User: A phenylalanine sits in a loop at this site on the target, Acyl-CoA-binding protein homolog 1. How does a 68-residue minibinder meet it and its neighbours?

Target: MTLSFDDAAATVKTLKTSPSNDELLKLYALFKQGTVGDNTTDKPGMFDLKGKAKWSAWDEKKGLAKDDAQKAYVALVEELIAKYGA

Starting binder: SREMARRIAEAIKEAKKSPGEWEALRRIFKRIPEERLQRLLYDVIMYARGDPELKKIVEDFALSVVLQ

Predicted starting complex, target first:
């Protein structure tokens, strides 16, 4: 059964195991692409490790339609639920 | 400092051999205020930049602290 986008965003917070760095960045990127759309922000400063990683992950999704990003987000959350439990 | 960055990089490399030590080290770093934490981790990454294997280990650690 496929979660709604909003339900996926709520459920991902209840994962029993923390996702990997790559999984967290992909979740963030698809969420931003699905809610805001293409990244048009300036690159963060050199010392902002978290911001740079998040910015770059979002930037890689440029061109993906909001609806498609939301579908991909839901699919990823459902994959992580199967992998880690919720 | 460069000496502190060296010691931290070596600690991270050693901790990678043991999930328990890795997690313990992560917990210590998570207590550091975010601005100072990111500056410190940047220094450690810059120290490691000449050694691709060490750099990857340090970068993975750094992201695991700031993202998780």
């Amino acid at each position: 059964m496929t979660l709604s986008f909003d339900d996926a965003a709520a459920t991902v917070k209840t994962l029993k195991t923390s996702p990997s760095n790559d999984e967290l960045l992909k979740l963030y990127a698809l969420f931003k692409q699905g809610t805001v759309g293409d990244n048009t922000t300036d690159k963060p400063g050199m010392f902002d490790l978290k911001g740079k990683a998040k910015w770059s992950a979002w930037d890689e999704k440029k061109g993906l339609a909001k609806d498609d990003a939301q579908k991909a987000y839901v699919a990823l959350v459902e994959e992580l639920i199967a992998k880690y439990g919720a | 400092s460069r000496e502190m960055a060296r010691r931290i990089a070596e600690a991270i490399k050693e901790a990678k051999k043991s999930p328990g030590e890795w997690e313990a080290l992560r917990r210590i770093f998570k207590r550091i205020p975010e601005e100072r934490l990111q500056r410190l981790l940047y220094d450690v990454i810059m120290y490691a930049r000449g050694d691709p294997e060490l750099k990857k280990i340090v970068e993975d650690f750094a992201l695991s602290v700031v993202l998780q």

Reply: All structures and outcomes here are computed, so any verdict on binding is a prediction rather than a measurement. That phenylalanine is the target's F47. On binder helix 3, Y42 lies against target M46 and F47, L41 and I45 touch target L49, and Q38 hydrogen-bonds to the same stretch. Binder helix 4 and the terminal Q68 gather around target N21.

User: What does Q38→F + D60→T do?

Reply: Q38 rests against target D48 and hydrogen-bonds to it and to the backbone of target L49 and K50. D60, on helix 4, bonds through its own backbone to target N21. The variant scores far below the start, with no reliable bound structure. Phenylalanine cannot make glutamine's hydrogen bonds, a plausible cause, though this pair does not separate the mutations.

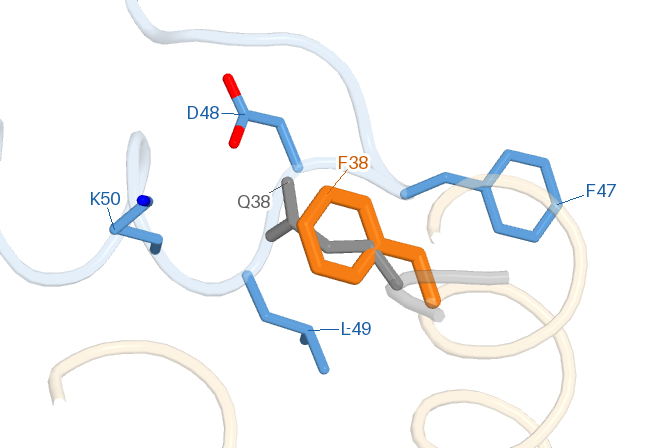
Q38→F beside target F47, D48, L49 and K50, with the old side chain gray, the new one orange and target residues blue. Dashes in these pictures mark polar contacts in a single prediction; the description keeps to bonds found in a majority of the models.

User: And L63→E + S64→H?

Reply: Both sit on helix 4 at target N21, which L63 touches and the S64 backbone hydrogen-bonds. This ranks far lower than the start, and its placement is uncertain. A charge replacing leucine, or a ring replacing little serine, may spoil the close fit.

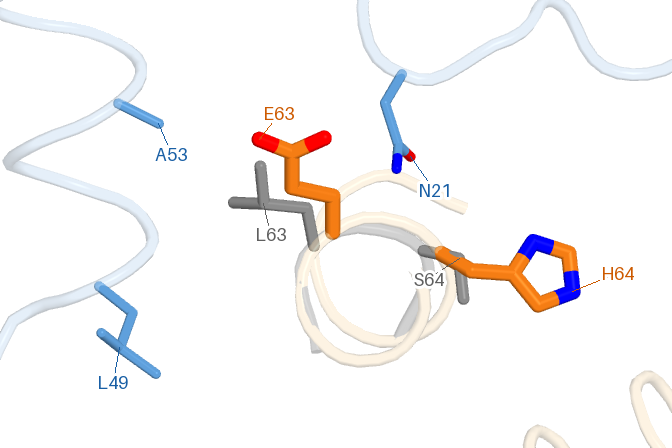
L63→E + S64→H laid onto the earlier pose, with target N21, L49 and A53.

User: What about E34→G?

Reply: E34, on helix 3, only grazes target K50. The variant scores about level with the start, which stays the best design so far. Glycine makes no lasting contact, and Q38 loses its hydrogen bond to target D48, suggesting that bond is dispensable.

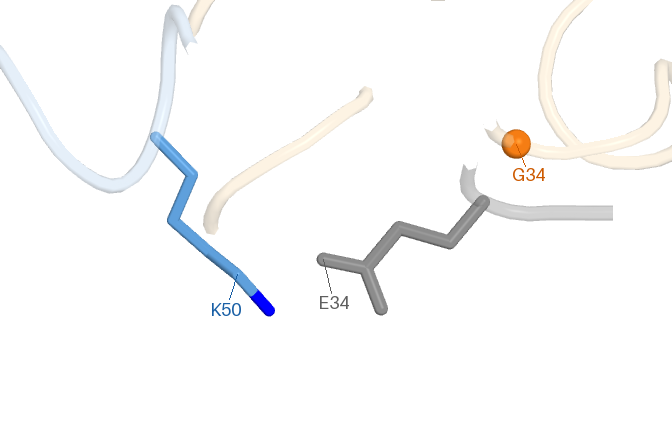
E34→G near target K50.

User: How does D60→H + V66→E fare?

Reply: D60 has its backbone bond to target N21, and V66, also on helix 4, leans on target K50. The pair is expected to hurt badly, and no dependable pose emerges. Glutamate might seem to suit lysine, but this spot may need nonpolar contact with lysine's carbon chain. The histidine could also be responsible.

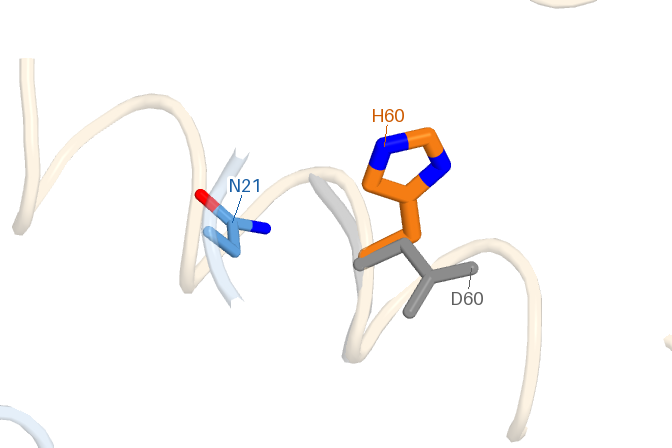
D60→H overlaid on the earlier pose, beside target N21.

User: What happens with D43→H?

Reply: D43, on helix 3, has no stable target contact. The variant scores far above the start and becomes the best design so far, so H43 is carried forward. Histidine merely brushes target F47, but Y42 gains contact with target L49, and L67 with target K54. Removing a negative charge near the hydrophobic loop may let the binder settle more closely.

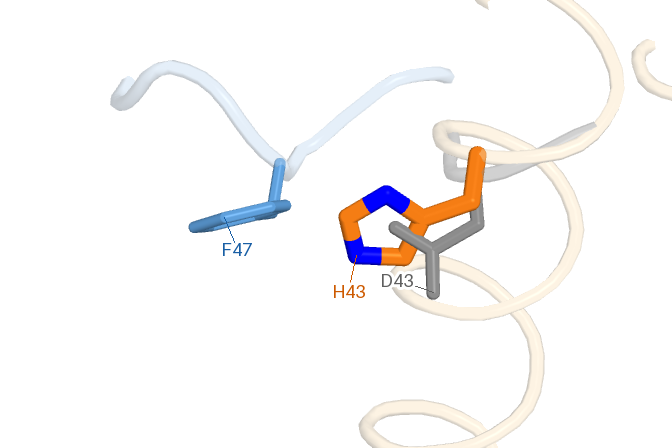
D43→H near target F47.

User: From there, Q38→L + R39→M?

Reply: Q38 hydrogen-bonds along target D48 to K50, and its neighbour R39 lies against target F47 in this design. The variant ranks far lower than the best design so far and cannot be placed with confidence. Neither nonpolar replacement can supply glutamine's hydrogen bonds, which may explain the drop.

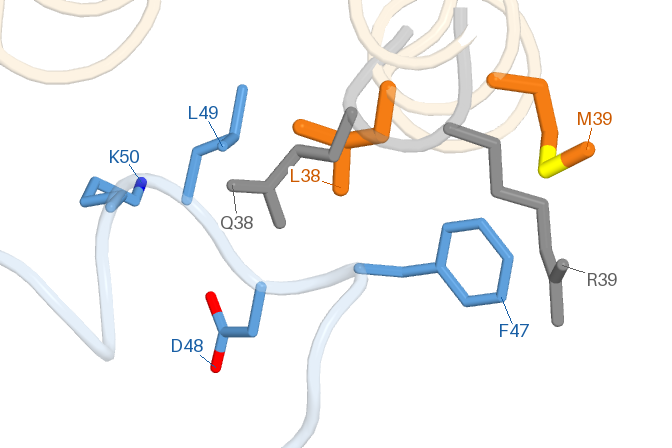
Q38→L + R39→M with target F47, D48, L49 and K50.

User: What does G20→E change?

Reply: G20, on helix 2, sits away from the target. The ranking hardly moves, and the mutation is not kept. Glutamate finds no steady partner either, probably because it is too distant.

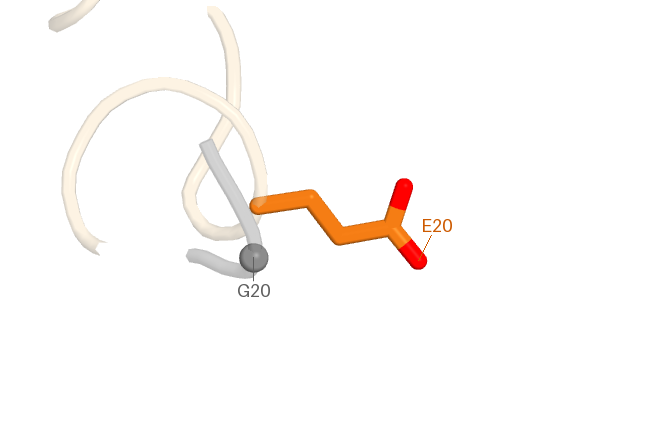
G20→E, with no target residue near enough to draw.

User: And Q38→M + R39→W?

Reply: Q38 supplies hydrogen bonds at target D48 to K50, and R39 touches target F47. This scores far below the best design so far. M38 touches target D48 and K50, and W39 meets target F47, but the hydrogen bonds vanish and Y42 loses target L49. Packing apparently cannot replace those polar contacts, though tryptophan's bulk may contribute.

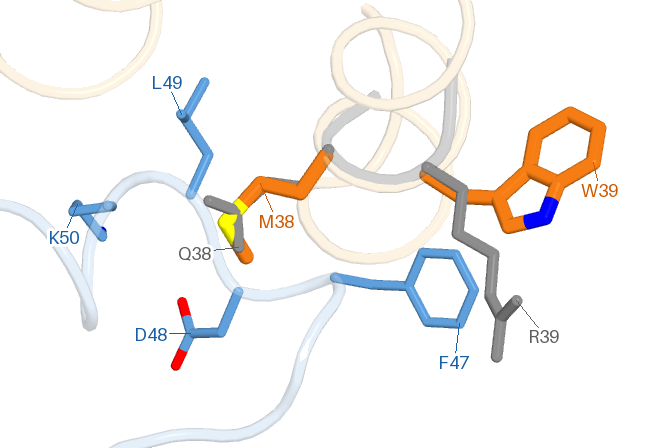
Q38→M + R39→W with target F47, D48, L49 and K50.

User: What about Q38→R alone?

Reply: Q38 bonds to target D48 and the backbone of target L49 and K50. The mutation is expected to hurt greatly. Arginine forms a salt bridge with target D48 and touches target F47, while L63 and V66 gain target L49. However, the backbone bonds go, along with Y42's contact with target L49 and a salt bridge that E34 makes to target K50 in the best design so far. Glutamine's fit to the backbone seems to matter more than pairing charges here.

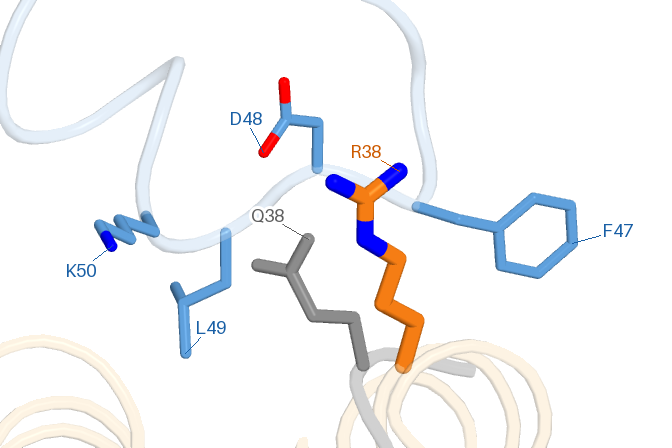
Q38→R with target F47, D48, L49 and K50.

User: How about Q38→F + Y42→K?

Reply: Alongside Q38's hydrogen bonds, Y42 covers target M46, F47 and L49. The variant ranks far lower, without a trustworthy pose. It removes both an amide suited to backbone bonding and a ring suited to a hydrophobic patch, and either loss might suffice.

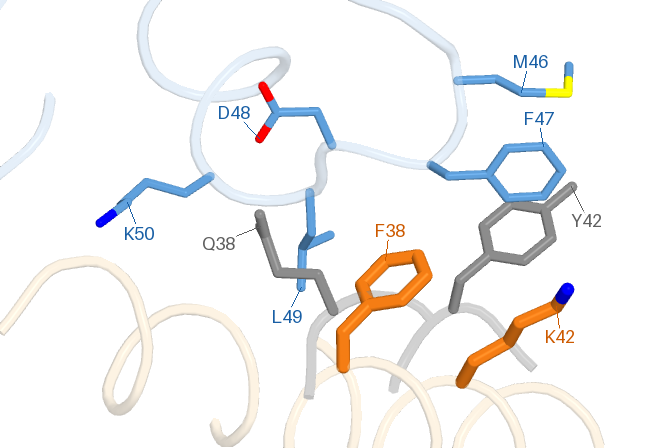
Q38→F + Y42→K with target M46, F47, D48, L49 and K50.

User: And Q38→M + S64→Y?

Reply: Q38 bonds along target D48 to K50, and the S64 backbone to target N21. Together the mutations score far below the best design so far. Y64 keeps its backbone bond and L63 gains target A53, but M38 only rests on target D48. The missing glutamine bonds are again the likely cause, although tyrosine is not tested alone.

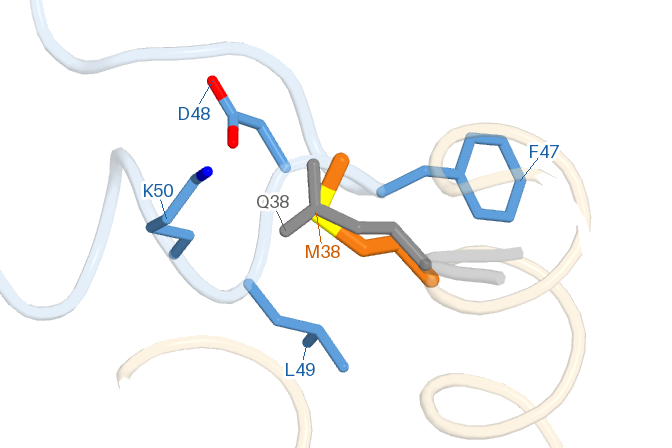
Q38→M with target F47, D48, L49 and K50.

User: What comes of E34→I + L63→V?

Reply: E34 has its salt bridge to target K50, and L63 touches target N21. This ranks far lower, and the binding pose is unresolved. Isoleucine cannot pair with a charge, while valine is shorter than leucine and less favourable in helices, so either could contribute.

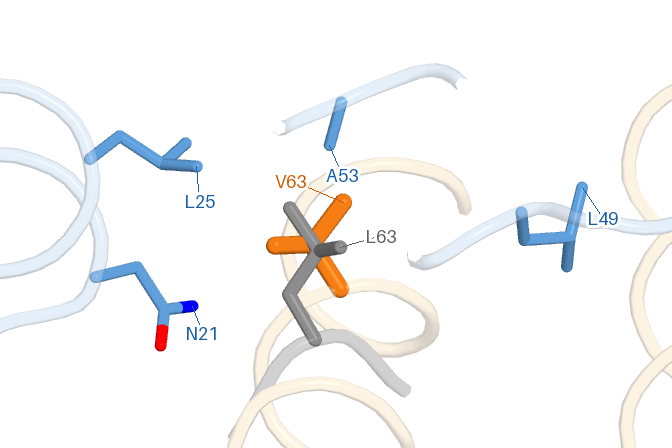
L63→V with target N21, L25, L49 and A53.

User: And Y42→I + L63→V?

Reply: Y42 spans target M46, F47 and L49, while L63 meets target N21. The pair is expected to hurt severely, and no convincing complex is predicted. Both replacements are hydrophobic but smaller, so reach and shape probably matter at one or both positions.

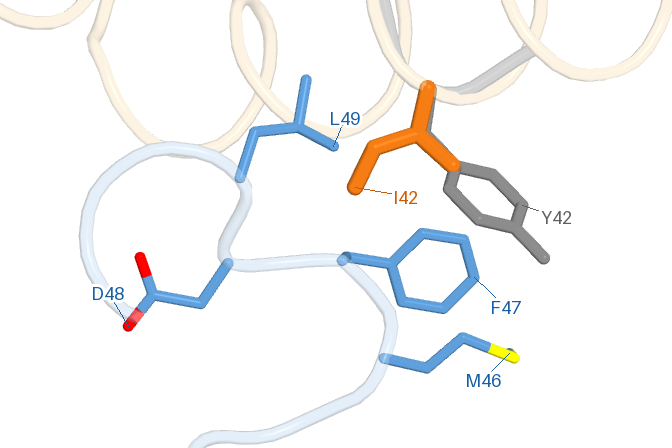
Y42→I laid onto the earlier pose, with target M46, F47, D48 and L49.

User: What does R39→L + S64→T do?

Reply: R39 lies on target F47, and the S64 backbone bonds to target N21. The variant scores below the best design so far. L39 still touches target F47 and T64 hydrogen-bonds to target N21, but L67 loses target K54. Helix 4 may shift a little, though which mutation is responsible is unclear.

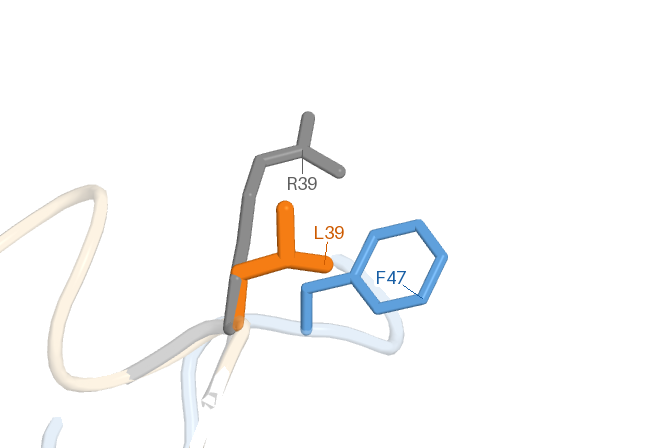
R39→L beside target F47.

User: How does E34→Q + L67→N compare?

Reply: E34 pairs with target K50, and L67, on helix 4, nestles against target N21, L25 and K54. The variant ranks far lower, with no reliable placement. Glutamine removes the charge and asparagine removes a hydrophobic surface, and either may loosen the interface.

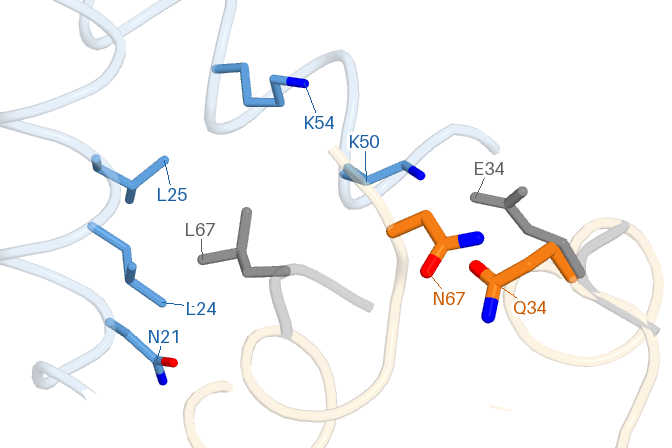
E34→Q + L67→N overlaid on the earlier pose, with target N21, L24, L25, K50 and K54.

User: What about D60→T alone?

Reply: D60 bonds to target N21 through its backbone. The variant scores about the same and is not kept. Threonine preserves the bond, presumably because it does not involve the side chain. That points to Q38→F as the trouble in the earlier Q38→F + D60→T, although that variant lacks H43.

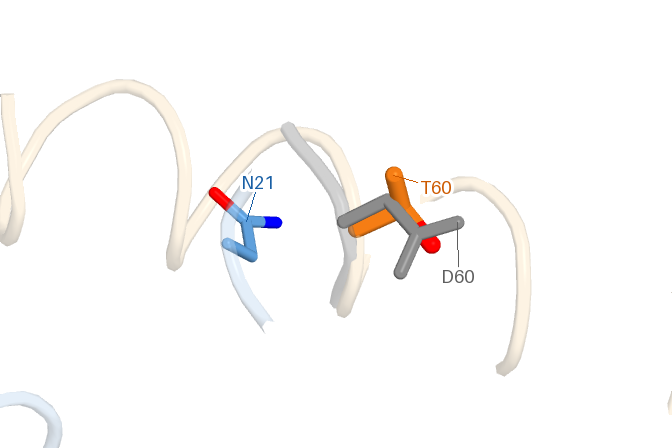
D60→T beside target N21.

User: And L37→V + V66→L?

Reply: L37, on helix 3, has no persistent target contact, and V66 touches target K50. This ranks higher and becomes the best design so far, keeping both mutations. V37 stays off the target, while L66 reaches target L49 as well as K50. L63 gains target A53 and L67 gains target K50, though Q38 loses its hydrogen bond to target D48. Leucine's longer reach plausibly improves packing, but an indirect effect of V37 cannot be excluded.

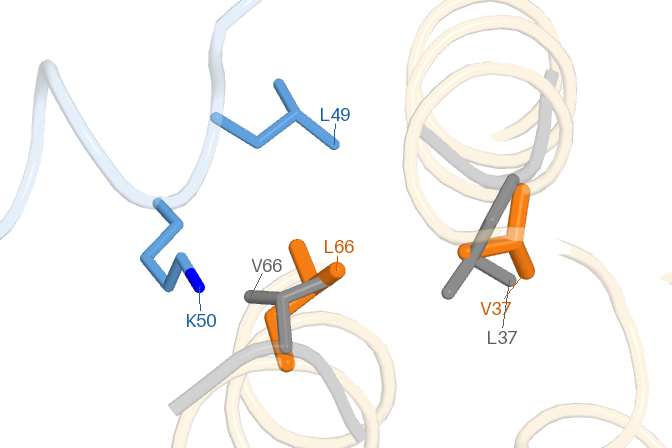
L37→V + V66→L with target L49 and K50.

User: Which design is best overall?

Reply: The one carrying L37→V + D43→H + V66→L, which scores far above the start and has a confidently predicted interface.

Its sequence: SREMARRIAEAIKEAKKSPGEWEALRRIFKRIPEERVQRLLYHVIMYARGDPELKKIVEDFALSVLLQ

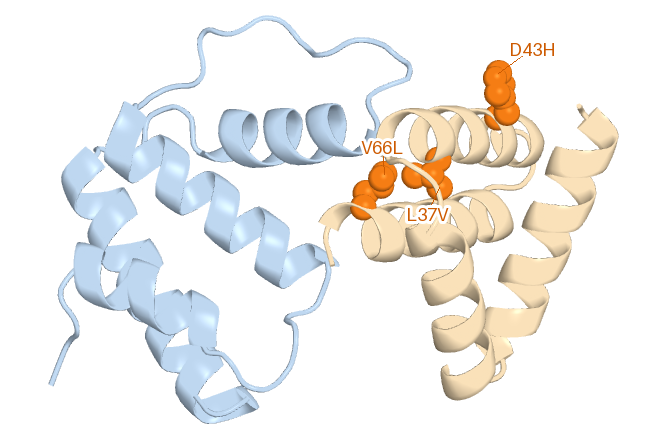
The whole final complex, target pale blue and binder pale orange, with side chains that differ from the start as orange spheres.

User: What does this target want from a binder?

Reply: On helix 3, the predictions favour glutamine at 38, bonding to the backbone of target L49 and K50. Its hydrogen bond to target D48 appears optional. They also favour histidine over aspartate at 43, beside target F47. The best design covers the target's hydrophobic M46, F47 and L49 with aromatic Y42, helped by R39 and I45. Its E34 pairs with target K50, though glycine is tolerated there in the starting design.

On helix 4, the favoured design has leucines at 63, 66 and 67, packed across target N21, L25, L49, K50, A53 and K54. Target N21 also hydrogen-bonds with Q68 and the binder backbone at 60 and 64, and position 60 accepts threonine.

The predictions argue against replacing Q38, since every variant that does so ranks far lower. They also discourage shrinking Y42 or L63, or putting charged or polar side chains in place of the helix 4 leucines, although that evidence comes only from paired mutations.